# Interface changes in a minibinder against a Leptospirillum PC4 domain protein

The target was the transcriptional coactivator p15 (PC4) C-terminal domain-containing protein from Leptospirillum sp. Group III.

Target sequence: MNDLQQKASELRSTLPKTGGGTAPVDQGIRLATFQRPEGELRLTWNTYEGRPYIRFQLWSKGEDGSFWPVKGQGFTIKIKELPDLAEGVSRALDMALKETASNPPTPRSSFEGTDLF

Starting binder sequence: SSRWEELVEELAKINPELAELMQALGEVFRMAAEHAEEEGGVYITPEQVEAARRRLERAIERYLEANQ

Structure prediction before any mutation:
Amino acid sequence: MNDLQQKASELRSTLPKTGGGTAPVDQGIRLATFQRPEGELRLTWNTYEGRPYIRFQLWSKGEDGSFWPVKGQGFTIKIKELPDLAEGVSRALDMALKETASNPPTPRSSFEGTDLF
Amino acid sequence: SSRWEELVEELAKINPELAELMQALGEVFRMAAEHAEEEGGVYITPEQVEAARRRLERAIERYLEANQ
Repeated sequence: MNDLQQKASELRSTLPKTGGGTAPVDQGIRLATFQRPEGELRLTWNTYEGRPYIRFQLWSKGEDGSFWPVKGQGFTIKIKELPDLAEGVSRALDMALKETASNPPTPRSSFEGTDLF
Repeated sequence: SSRWEELVEELAKINPELAELMQALGEVFRMAAEHAEEEGGVYITPEQVEAARRRLERAIERYLEANQ
């Protein structure tokens, strides 16, 4: 095989798949679907060899209206990692609060008038 | 309705995208709790799931209070 055939194959794999066979079935239990301009981001509950995990995976919409997973545009979170996920999201929400408190509409330096430099 | 559902409803009034995410995470916690009880806590215990849910629940409450 030559490099041109390999490069052409790799390029095809980055394009949305077109109809020509049966659209793939998402094996996970759908928990949420977030709309995107050219497809959807799915949150699913899954198991692999008895191990539970959730998956976020982007699916693109083909011209025939079928959905196909976008290679490389997904990730998983193991169920044992849920406490870490909850912690991270909680911290992000708290950071949003601190951002609001730290950036008032009126600059504070003008009120004190004595700040150095 | 549960406390989580009440919080998501209130959140939807000020941040609908965040509310959609929290609703999805609520389903994850529910599924994880069922799995933990069925599997005897092999991957996560029911207590760990509840603690994670309550941690996030308290953060949502703080967010709602600050943004109303």

All structures and outcomes described here were computed, and none was measured.

## 1. E27F and Y63E

When the binder took on E27F and Y63E, its predicted engagement with the target was greatly impaired relative to the starting design. F27 lay against target L31, as E27 had. Y63 had covered target L93 and L97, whereas E63 reached only L97, and binder A59 also lost L93. Despite new contacts from binder V28 and L56, a charge beside these leucines may have been costly.

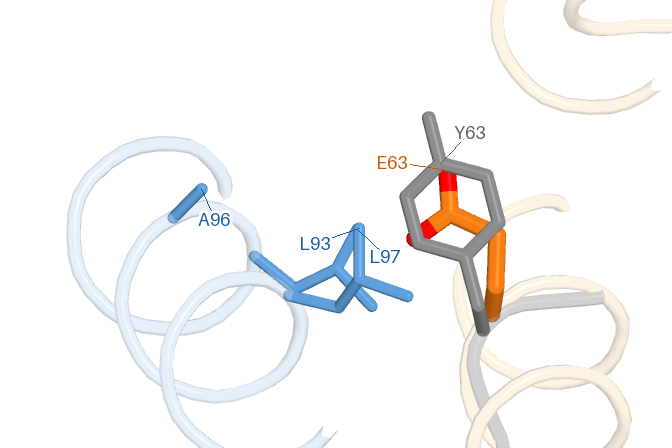
Y63E, with the old side chain in gray, the new one in orange and target L93, A96 and L97 in blue. In every panel, a dashed line is a polar contact in that particular model; a bond that most other predictions lack is treated as absent in the text.

## 2. A24M and I44W

Under A24M and I44W, the modelled interaction was strongly disfavoured. A24, in the binder's second helix, had grazed target A32, F34 and L43, while loop residue I44 had rested on target I79 and P83. The variant could not be placed reliably, possibly because the larger side chains crowded these sites.

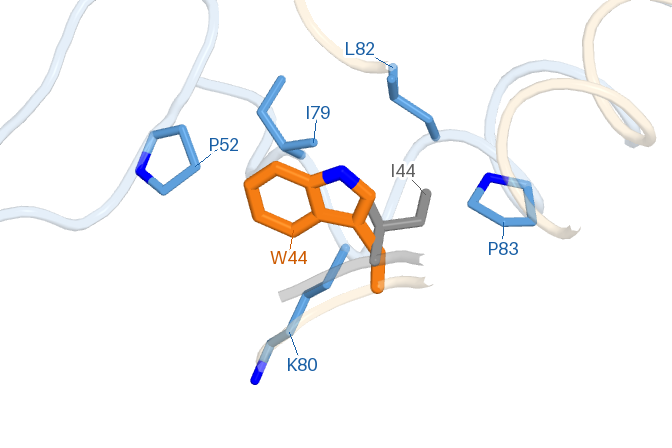
I44W laid onto the earlier design's pose, near target I79, K80, L82 and P83.

## 3. A24I and R62E

A24I with R62E was flagged for a large predicted loss of affinity. I24 made fuller contact with target A32, F34 and L43 than alanine had. In the binder's third helix, however, the salt bridge from R62 to target D94 gave way to neighbouring negative charges, whose repulsion plausibly contributed to the loss.

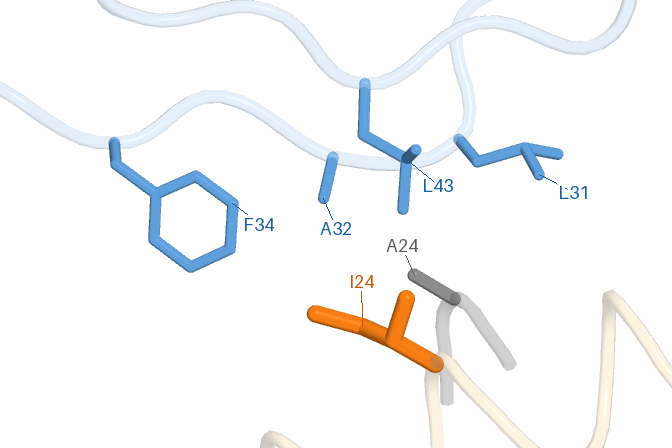
A24I beside target L31, A32, F34 and L43.

## 4. A24F and L56I

With A24F and L56I, the modelled complex seemed more loosely bound. F24 leaned on target L31 and A32, while I56, in the third helix, kept leucine's contact with target V89 and added A86. These contacts did not explain the decline.

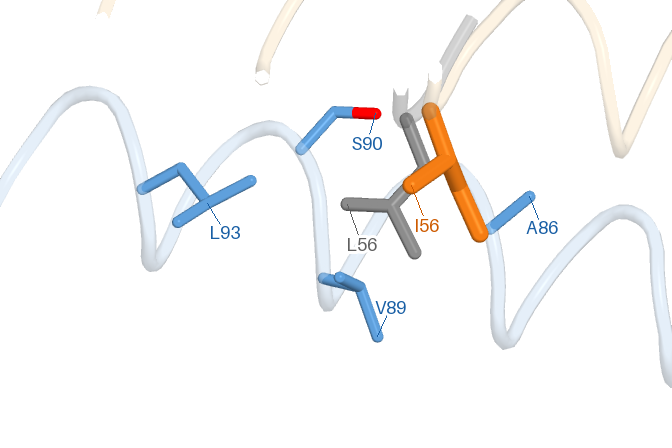
L56I beside target A86, V89, S90 and L93.

## 5. L21I and A24D

Once the binder carried L21I and A24D, its engagement was expected to be severely impaired. Both positions had faced target F34 from the second helix, and no dependable binding arrangement remained. Aspartate may have been hard to bury against this nonpolar strand surface, although its effect was not separated from that of L21I.

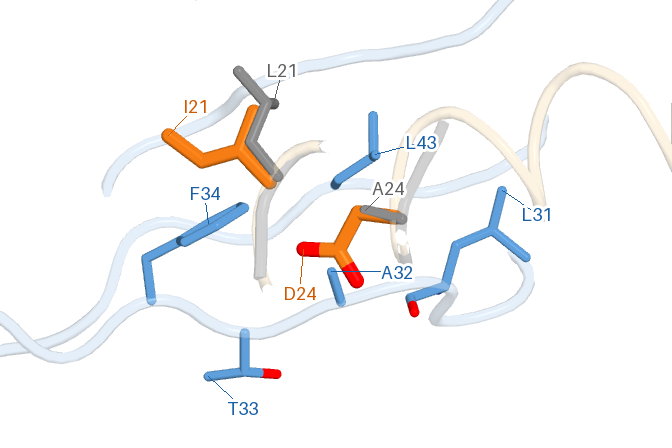
A24D and L21I laid onto the earlier design's pose, near target A32, F34 and L43.

## 6. V28Q and R55W

In the V28Q and R55W variant, interaction was predicted to be heavily disfavoured. Binder V28 had nestled among target L31, I54 and L82, and R55 had formed a salt bridge with target E87. The binder's placement became uncertain, perhaps because a polar amide faced a hydrophobic pocket just as a charge pair was removed.

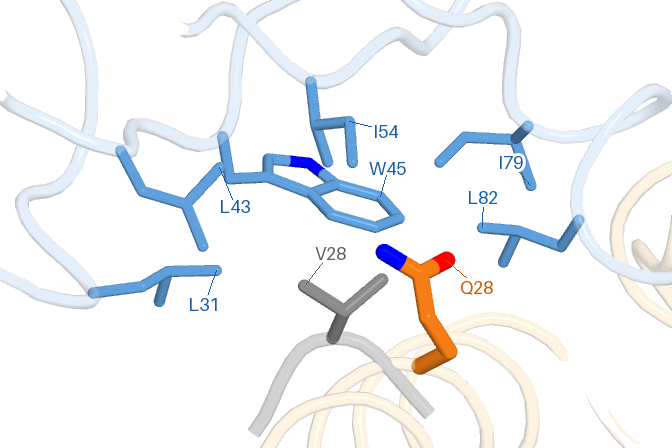
V28Q laid onto the earlier design's pose, near target L31, L43, I54 and L82.

## 7. L56K and Y63W

The prediction for L56K with Y63W signalled a large affinity loss. L56 had touched target V89, and Y63 had lain across L93 and L97 of the same target helix. No well-defined complex emerged. Lysine would be costly to strip of water there, and tryptophan may not have fitted the space occupied by tyrosine.

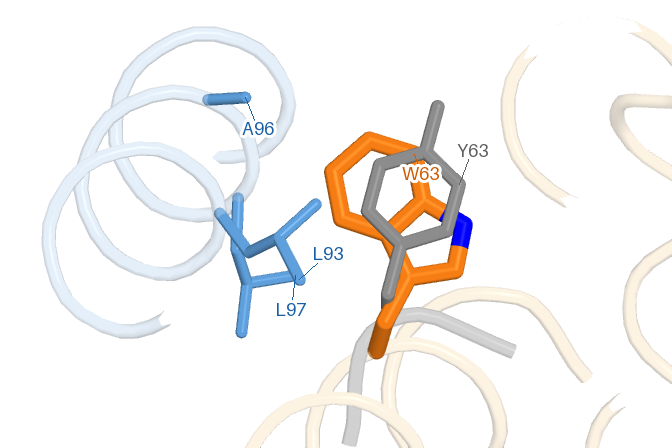
Y63W beside target L93, A96 and L97.

## 8. L56F and R62N

With L56F and R62N, the computed complex seemed far more loosely bound. Its geometry was too uncertain to assign new contacts. Phenylalanine may have been too bulky where leucine had met target V89, and neutral asparagine could not reproduce arginine's salt bridge to target D94.

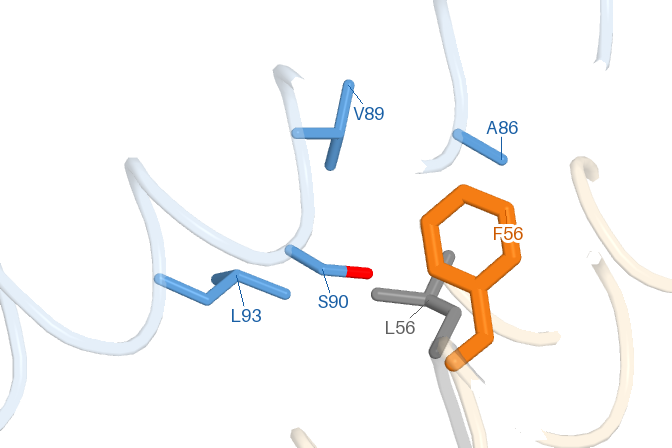
L56F beside target A86, V89, S90 and L93.

## 9. L21T and A32K

When the binder acquired L21T and A32K, its predicted engagement fell sharply. L21 had contacted target F34, and binder A32, further along the second helix, had sat against target W45. The variant found no reliable position. Threonine offered less nonpolar surface, and lysine may have been too long for a site that had held a methyl group.

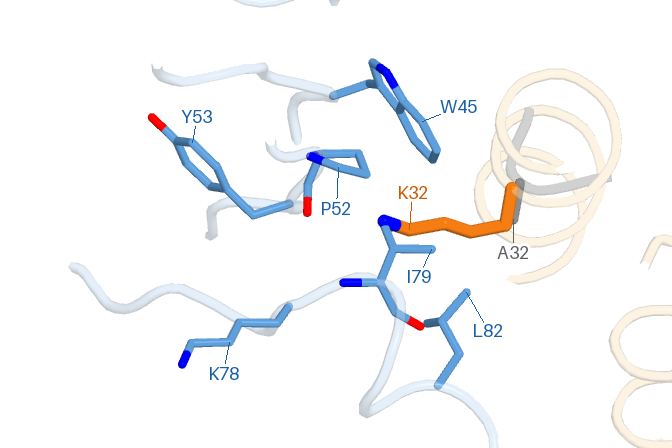
A32K laid onto the earlier design's pose, near target W45, P52, I79 and L82.

## 10. A32E and I60V

Under A32E and I60V, the computed interaction was strongly disfavoured. I60 had only brushed target L93, whereas binder A32 had abutted target W45. The binding mode was unresolved, as with lysine at position 32, suggesting that a long side chain of either charge suited this site poorly.

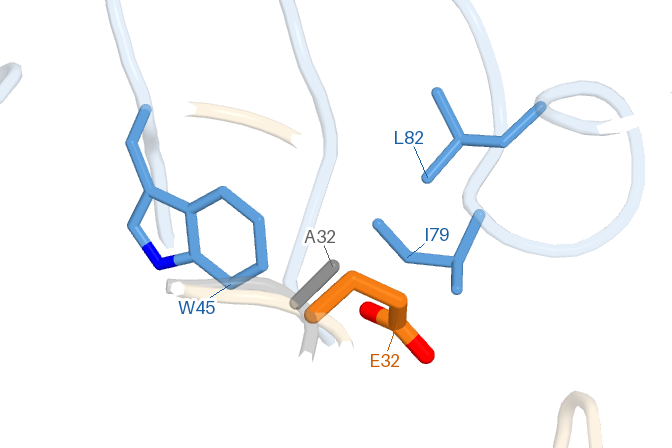
A32E beside target W45, I79 and L82.

## 11. M31W and A66W

M31W with A66W was flagged for a steep drop in predicted affinity. M31 had lain against target W45, and A66, near the binder's C terminus, against target L97. No trustworthy pose resulted. A rigid indole may have been difficult to accommodate in place of either flexible methionine or small alanine.

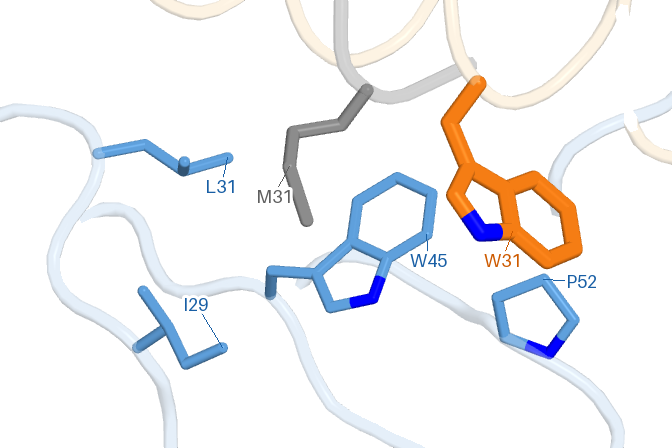
M31W beside target I29, L31, W45 and P52.

## 12. I44L and A59R

With I44L and A59R, the modelled complex appeared much more loosely bound. I44 had met target I79 and P83, and A59 had fitted against target S90 and L93. The new contacts could not be established, but a long, charged arginine might have obstructed the close approach of the binder and target helices.

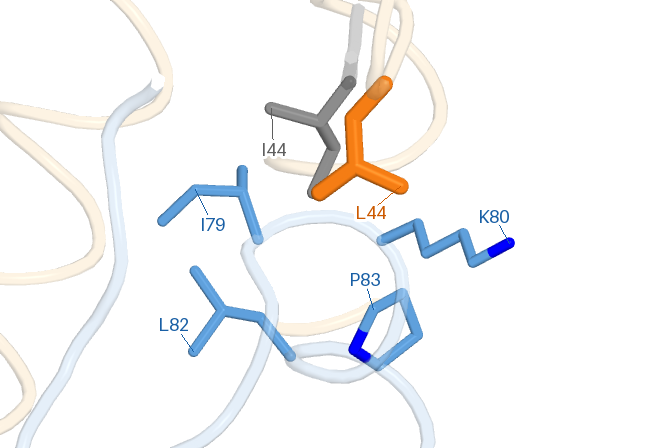
I44L beside target I79, K80, L82 and P83.

## 13. L18F and V28W

When the binder took on L18F and V28W, its expected engagement was greatly impaired. L18 had touched target L93, and V28 had occupied the pocket lined by target L31, I54 and L82. Both replacements were hydrophobic, yet the binder no longer docked convincingly, suggesting a problem of shape, such as overfilling of the valine's pocket.

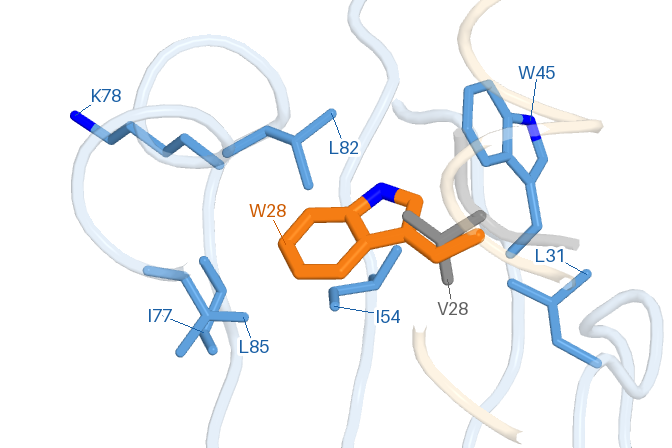
V28W beside target L31, W45, I54, L82 and L85.

## 14. L25I and A32W

In the L25I and A32W variant, the predicted interaction was heavily disfavoured. L25 had made only glancing contact with target L85, while binder A32 had adjoined target W45. The pose was again uncertain. Since lysine, glutamate and tryptophan at position 32 all accompanied this result, limited room was a plausible shared cause, although each came with another change.

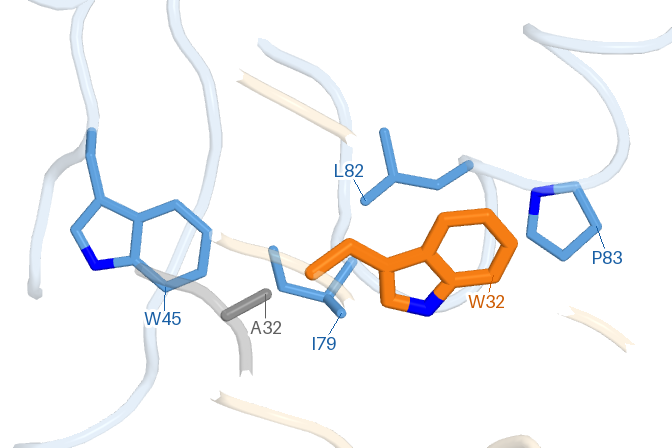
A32W beside target W45, I79, L82 and P83.

## 15. I44V and A52M

The computation flagged I44V with A52M for a large loss of affinity. V44 retained target I79 and P83, and M52 extended alanine's contact with target P83 to L82 and A86. Binder M22 and L25 gained target V89, binder Y43 exchanged target R51 for I79, and binder Y63 lost target L93. These scattered differences suggested that the binder had shifted into a less favourable fit.

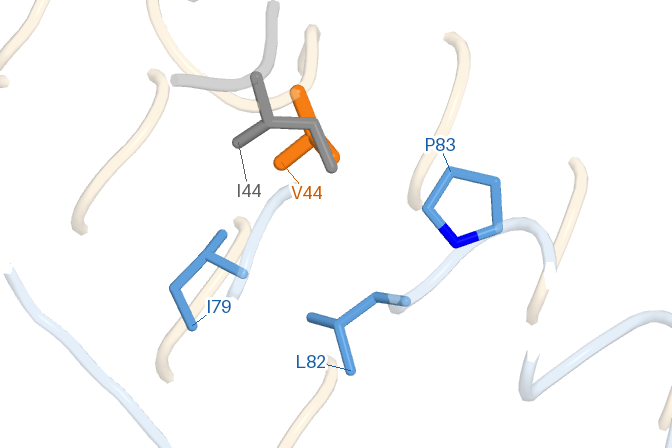
I44V beside target I79, L82 and P83.

## 16. I44L and A66M

With I44L and A66M, the predicted complex seemed more loosely bound. L44 kept target I79 and P83 and added K80, and M66 touched target L97 as alanine had, so the contacts offered no clear cause. The loss was milder than in variant 12, which shared I44L, implying that A59R was more damaging than A66M. The starting sequence remained the best design so far.

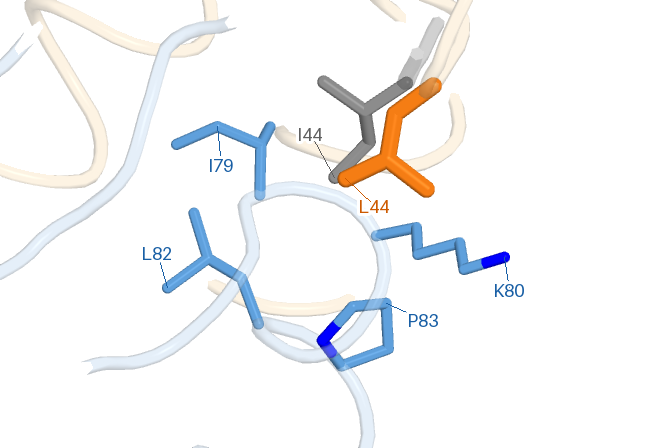
I44L with target I79, K80, L82 and P83.

## 17. L18A and Y43F

Once the binder carried L18A and Y43F, its predicted engagement was enhanced. A18 gave up leucine's contact with target L93. In the loop, F43 stayed against target R51 and P52 but lost tyrosine's packing and hydrogen bond with the backbone of target G50. Elsewhere, binder M22 gained target V89 and binder M31 gained target L31, while binder A59 lost L93.

The smaller side chains may have let the second helix settle more closely, though neither change could be credited alone. Both were carried forward in the best design so far.

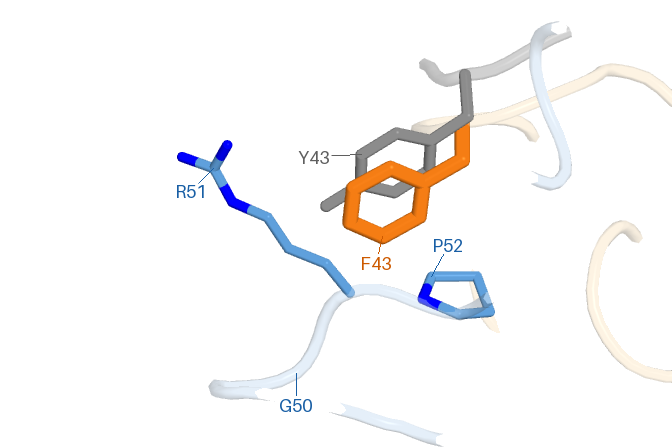
Y43F beside target G50, R51 and P52.

## 18. A24S and V28M

Under A24S and V28M, the modelled interaction was strongly disfavoured relative to the best design so far. In that design, A24 touched target F34, and V28 sat among target L43, I54 and L82. The variant had no dependable placement. Serine's hydroxyl may have suited the nonpolar surface poorly, and methionine, like glutamine and tryptophan, may have been too long for the pocket.

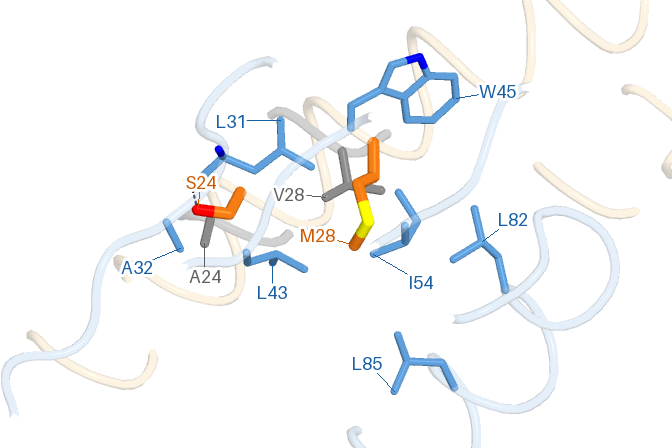
V28M and A24S beside target L31, A32, L43, I54 and L82.

## 19. E17D and E27R

E17D with E27R was flagged for a predicted gain in affinity. Binder position 17 had no persistent target contact before or after. E27 had only skimmed target L31, whereas R27 lay against it and hydrogen-bonded to its backbone, and binder V28 regained contact with L31.

Arginine can donate a hydrogen bond to a strand carbonyl, which a glutamate carboxylate cannot. This offered a plausible explanation, although the changes were not tested separately. Both were retained.

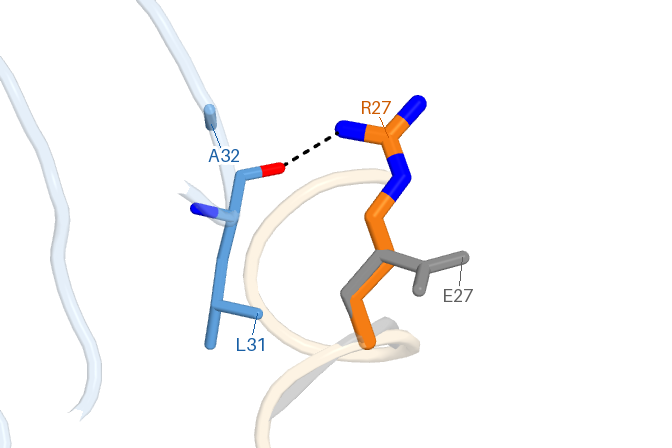
E27R beside target L31 and A32.

## The resulting design and the target's preferences

The best design overall differed from the start by E17D, L18A, E27R and Y43F. It was predicted to bind better, through a confidently modelled interface.

Final binder sequence: SSRWEELVEELAKINPDAAELMQALGRVFRMAAEHAEEEGGVFITPEQVEAARRRLERAIERYLEANQ

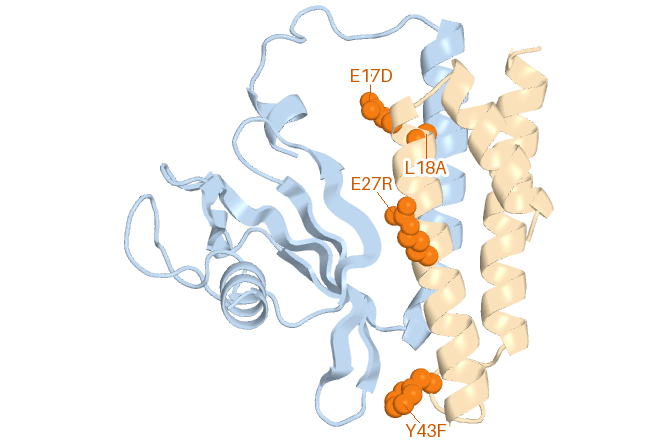
The whole final complex, with the target in pale blue, the binder in pale orange and the side chains that differed from the start as orange spheres.

The predictions favoured a closely fitted hydrophobic interface built around compact side chains. In the binder's second helix, A24 met target F34, V28 sat among target L31, L43, I54 and L82, and A32 joined M31 and H35 against target W45. In the loop, aromatic F43 covered target R51 and P52, and branched I44 rested on target I79 and P83. Binder M22, L25 and L56 gathered around target V89, small A59 faced target S90, and Y63 and A66 together covered target L93 and L97.

The favoured design supplemented this packing with arginines: R55 and R62 paired with target E87 and D94, respectively, and R27 reached the backbone of target L31. It needed neither leucine at binder position 18 nor a hydroxyl at 43.

Because all changes came in pairs, preferences at single positions remained inferences. Within that limit, the predictions argued against enlarging binder positions 24, 28, 32 or 59, replacing I44, placing charges or bulky tryptophans on the nonpolar face, or removing either salt bridge. They favoured preserving the fit over simply adding contacts.